Researcher: The target is a bacterial DUF2188 domain-containing protein: MPAQERPKLKVYEVAPDPKGGWRGAALGSSRAVAKGATKELVVKRTISAAKRQPAASVRIKGRDGRVQEERTYPRRADPSSSSR

The starting binder is a nanobody, numbered sequentially along its chain: QVQLQESGGGLVQAGGSLRLSCAASGRTDDIAITGWFRQAPGKEREFVAAIDDLEGRTKYVDSVKGRFTISRDNSKNTVYLEMNSLKPEDTAVYYCGASRIFDEDYPGPKAYDYWGQGTQVTVSS

Where does it sit?

Modeller: On a positively charged patch. Its CDR3 runs along the target's strand from V33 to G36, while CDR1 and CDR2 face a helix bearing L41, K44, R45 and R52. All structures and effects here are predicted, with no binding measured. Each mutant is compared with the reference, the best design so far.

Researcher: Take the binder mutations D29Y and F102L. D29 makes a backbone hydrogen bond to the target's R52. F102 pairs backbones with V33 and K35 and rests against A34, L41 and R45.

Modeller: The predicted effect is strongly negative. No reliable pose emerges, and either mutation could be responsible.

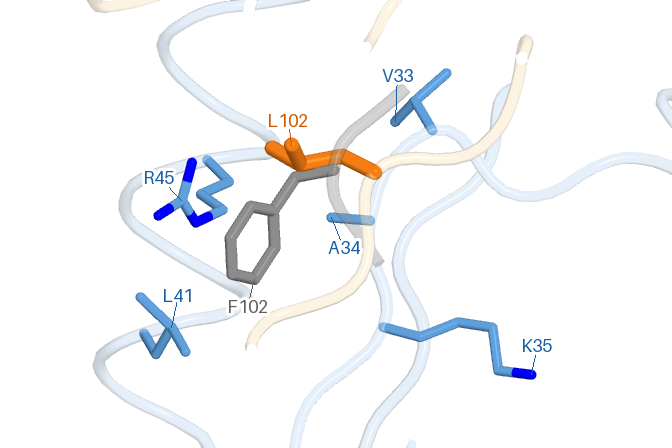
F102L near target V33, A34, K35, L41 and R45, with the old side chain gray, the new one orange and target residues blue. These views use one predicted model apiece and draw its polar contacts as dashes; the text follows the consensus of the predictions, so the two can differ.

Researcher: What about D52N with L54K in CDR2? D52 forms a salt bridge with the target's R45, and L54 leans on K44 and R45.

Modeller: A large predicted loss, with no dependable placement. Removing an acid and adding a lysine probably suits this positive helix poorly.

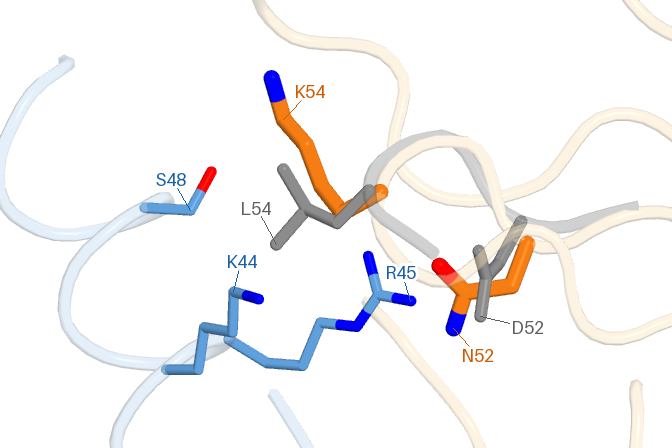
L54K and D52N, overlaid on the reference pose, with target K44, R45 and S48.

Researcher: And F102L alone, at the contact with A34, L41 and R45?

Modeller: Strongly negative: this mutation is enough to leave the predicted pose uncertain. Leucine may fill the space between strand and helix less well than a flat ring.

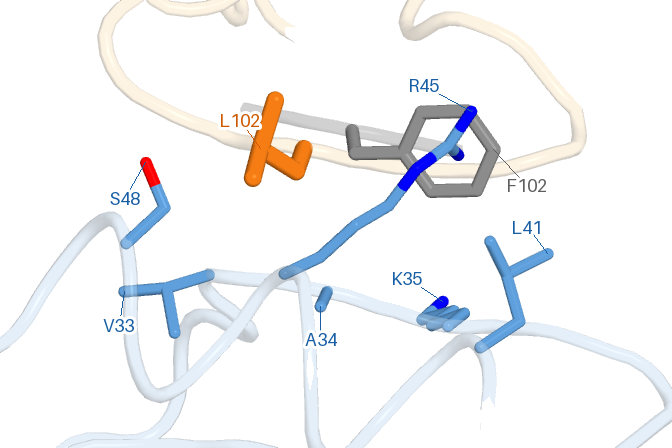
F102L with target V33, A34, K35, L41, R45 and S48.

Researcher: Consider D29R with I101V. D29 has its bond to R52, and CDR3's I101 touches the target's R31 and V33.

Modeller: A predicted gain, so both enter the reference. R29 keeps the backbone bond, V101 meets R31 and A32, and the binder's E104 loses contact with G36. The smaller valine may sit more comfortably, but neither mutation is isolated.

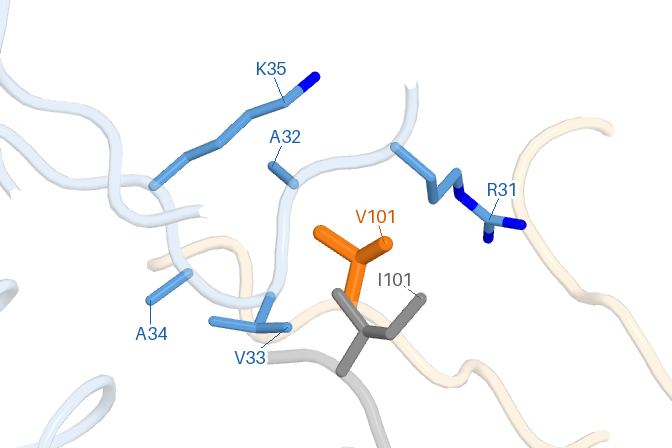
I101V with target residues R31 through K35.

Researcher: S99G? That CDR3 serine only grazes the target's R31.

Modeller: The predicted effect is negative. Glycine makes no lasting contact, and its flexibility may loosen the loop.

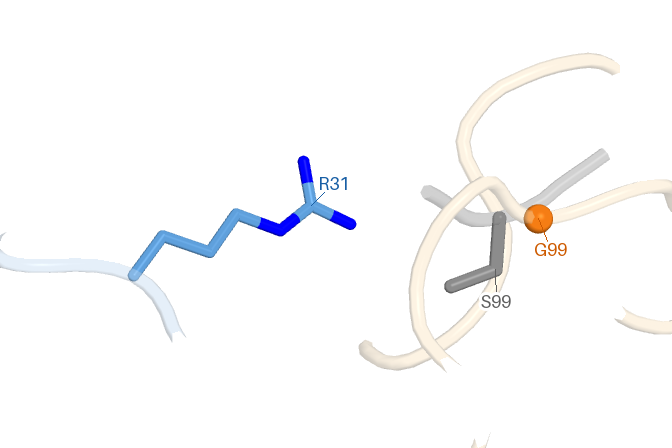
S99G with target R31.

Researcher: Suppose F102L, between strand and helix, comes with D103E. D103 lies against the target's K35.

Modeller: The mutant shows a large predicted loss and no settled pose. F102L does that alone, so we learn little about glutamate.

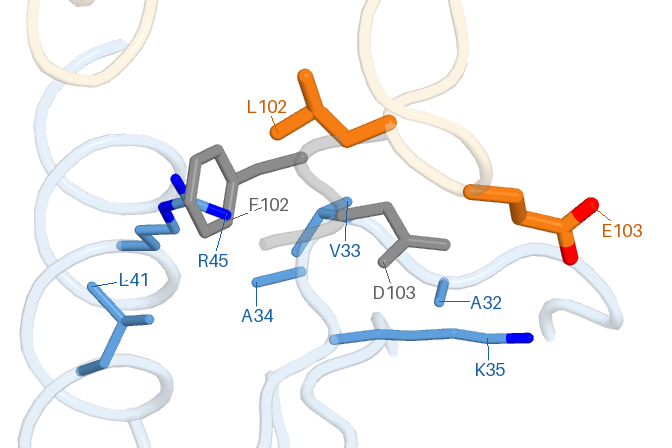
F102L and D103E with target A32 through K35, L41 and R45.

Researcher: How about D52S and D113Q? These aspartates form salt bridges with the target's R45 and R31, respectively.

Modeller: The effect is predicted to be strongly negative, without a convincing pose. Losing both charge pairs is a likely cause, though their shares are unknown.

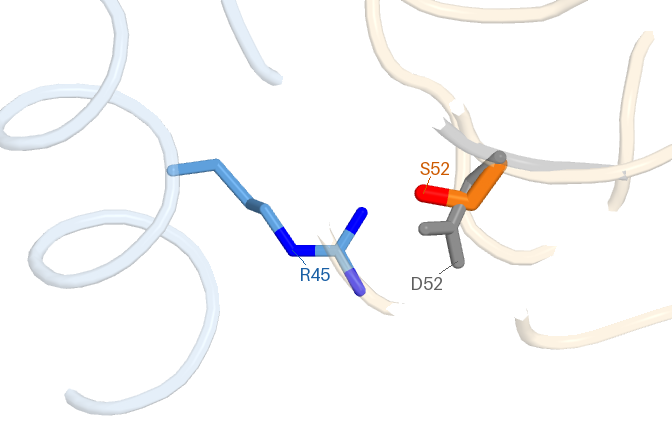
D52S, overlaid on the reference pose, with target R45.

Researcher: E55Y with V101F? In the reference, E55 forms salt bridges with the target's K44 and R45, and V101 touches R31 and A32.

Modeller: That brings a large predicted loss, and the binder's position is unresolved. Tyrosine cannot replace the charge, and phenylalanine may crowd the strand.

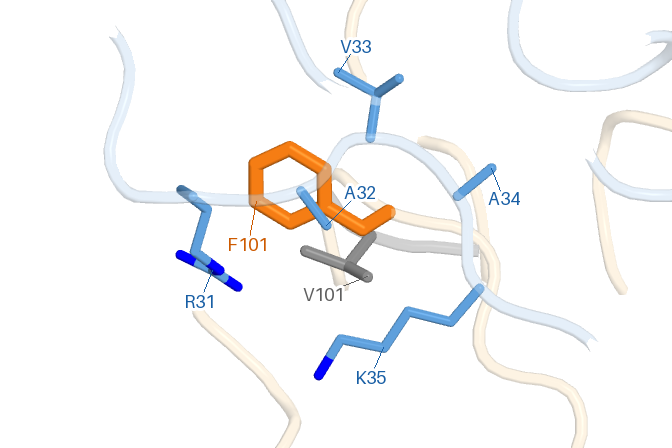
V101F, overlaid on the reference pose, with target R31 through K35.

Researcher: Take D30T and D53W. In the current reference, D30 has no stable contact, while D53 forms a salt bridge with the target's R52.

Modeller: The predicted effect is positive, and both are carried forward. T30 brushes R52, and W53 has no persistent partner. These contacts don't explain the gain, but that salt bridge appears dispensable.

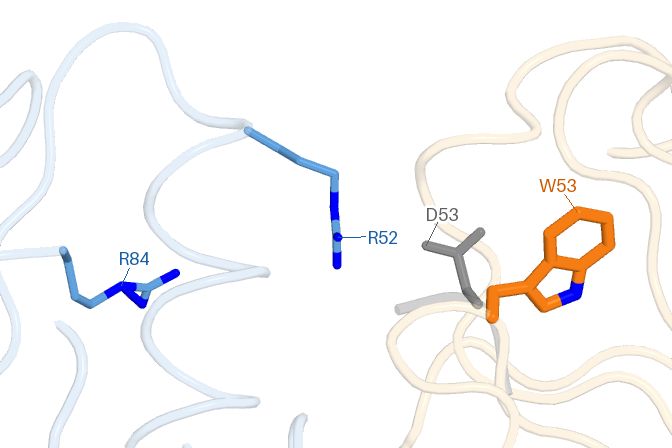
D53W with target R52 and R84.

Researcher: What of S99E with E104Y? S99 skims the target's R31. E104 pairs backbones with K35, hydrogen-bonds to A37's backbone and touches L41.

Modeller: A large loss is predicted, with no trustworthy pose. Tyrosine may fit poorly where glutamate reaches the backbone, although S99E could also contribute.

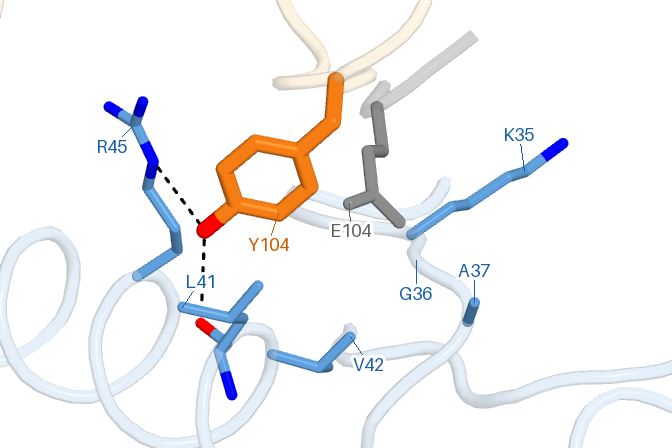
E104Y with target K35, G36, A37, L41, V42 and R45.

Researcher: L54D and R100K? L54 rests on the target's K44, R45 and S48, while CDR3's R100 sits near the like-charged R31.

Modeller: The predicted effect is strongly negative, and the placement is unclear. Even near positive charges, position 54 may need a nonpolar side chain against their carbon stems. R100K's part is unknown.

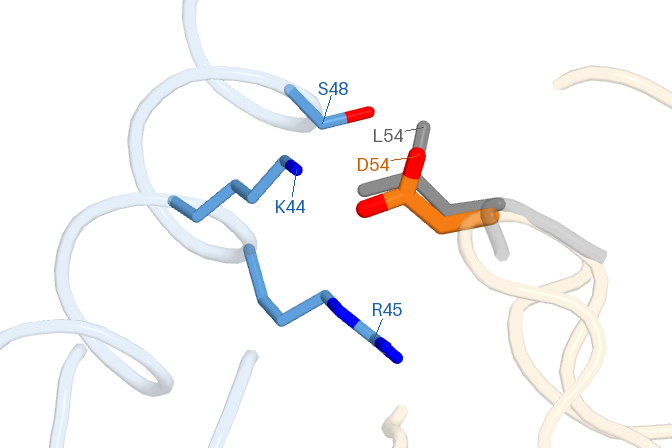
L54D, overlaid on the reference pose, with target K44, R45 and S48.

Researcher: F102Y adds a hydroxyl to the ring lying against A34, L41 and R45. What happens?

Modeller: A large predicted loss. Tyrosine retains the same packing and backbone bonds, so the contacts don't account for it. Perhaps the hydroxyl is poorly accommodated in this snug space.

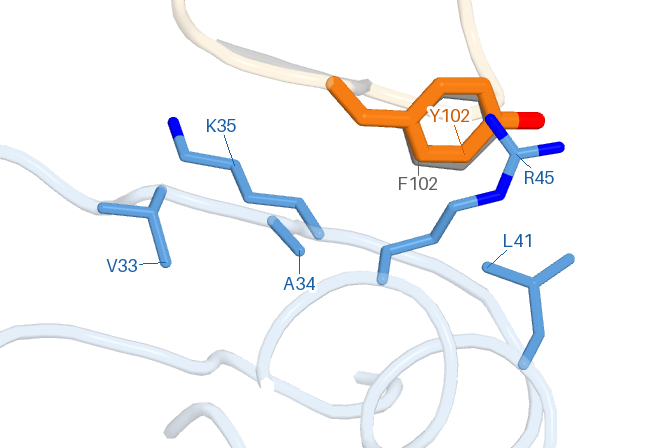
F102Y with target V33, A34, K35, L41 and R45.

Researcher: And R57K in CDR2? R57 lies close to another positive charge, the target's R45.

Modeller: Its predicted effect is strongly negative. Lysine keeps the charge and only just reaches L41, which leaves the size of the loss unexplained.

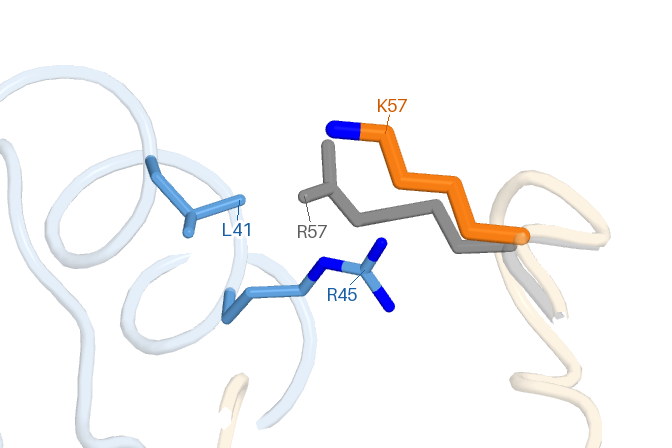
R57K with target L41 and R45.

Researcher: What if R57L, beside R45, accompanies F102R at the contact between strand and helix?

Modeller: The prediction is a large loss with no clear pose. Arginine at 102 would bring positive charge toward R45, but both positions are already sensitive alone.

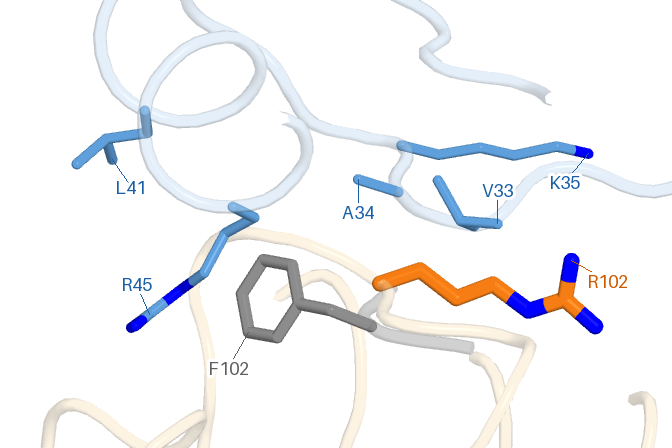
F102R with target V33, A34, K35, L41 and R45.

Researcher: R57Y with D103W? R57 neighbors the target's R45, and D103 touches K35.

Modeller: Here the predicted effect is negative. Y57 lies against L41 and W103 against K35. The binder's E104 gains hydrogen bonds to T38, while its A111 loses a backbone bond to R31. Losing R57 may be the cost, though the mutations cannot be separated.

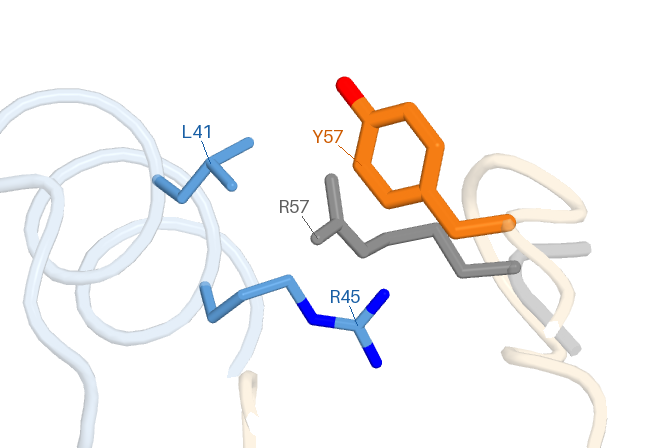
R57Y with target L41 and R45.

Researcher: How does D103Y fare, at that same K35 contact?

Modeller: It gives a predicted gain and becomes the reference. Y103 rests on K35, and E104 gains hydrogen bonds to T38's side chain and backbone. The binder's R29 and A111 lose their bonds to R52 and R31, and L54 leaves S48. The ring probably suits lysine's carbon chain. The T38 bonds also appear with W103, so they don't guarantee a gain.

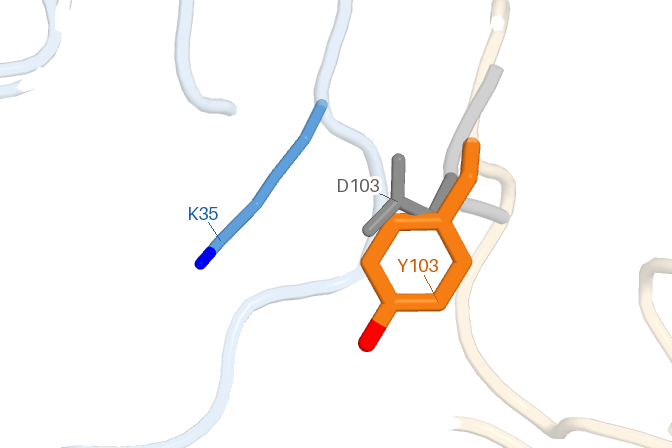
D103Y with target K35.

Researcher: Y103H with E104L? Y103 lies on K35, while E104 hydrogen-bonds to K35, A37 and T38 and touches G36 and L41.

Modeller: A large predicted loss, leaving the pose in doubt. Leucine cannot make glutamate's side-chain hydrogen bonds, and histidine may cover K35 less well.

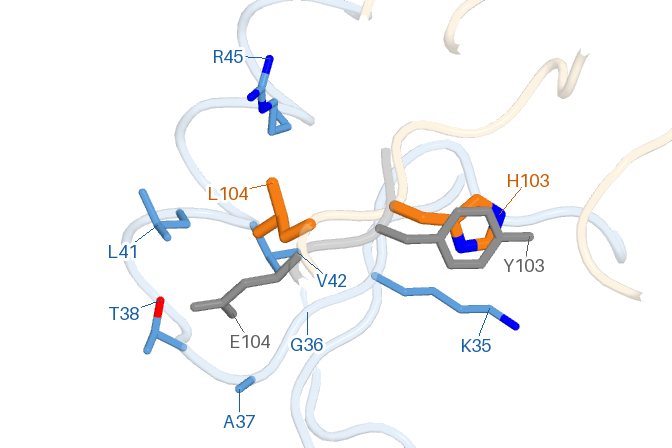
E104L and Y103H with target K35 through T38, L41, V42 and R45.

Researcher: Which design is best overall?

Modeller: The one carrying D29R, D30T, D53W, I101V and D103Y. It shows a large predicted gain over the start, with moderate confidence in its interface.

Its sequence is: QVQLQESGGGLVQAGGSLRLSCAASGRTRTIAITGWFRQAPGKEREFVAAIDWLEGRTKYVDSVKGRFTISRDNSKNTVYLEMNSLKPEDTAVYYCGASRVFYEDYPGPKAYDYWGQGTQVTVSS

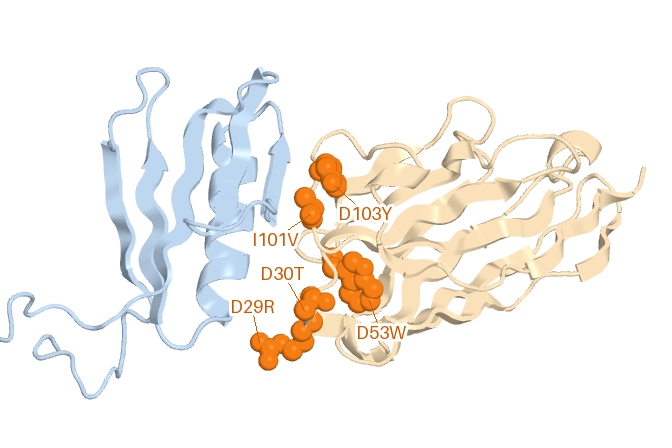
The final complex, with the target pale blue, the binder pale orange and changed side chains as orange spheres.

Researcher: What does this target want from a binder?

Modeller: The predictions favor a CDR3 that pairs backbones with the target's V33 and K35. They prefer phenylalanine at binder position 102, against A34 and R45, and tyrosine at 103, over K35. Glutamate at 104 supplies hydrogen bonds to A37 and T38, and a compact valine fits at 101.

In CDR2, they favor keeping the acids D52 and E55 facing the target's R45 and K44, with nonpolar L54 alongside, although evidence for these and for positions 101 and 104 comes from paired mutations. R57, which ends up against L41, is also worth keeping. The binder's acids at 29, 30 and 53 appear replaceable.

The predictions argue against glycine at 99, against stripping the acids that face K44 and R45, and against assuming that similar residues are interchangeable: F102L, F102Y and R57K each cause a large predicted loss alone.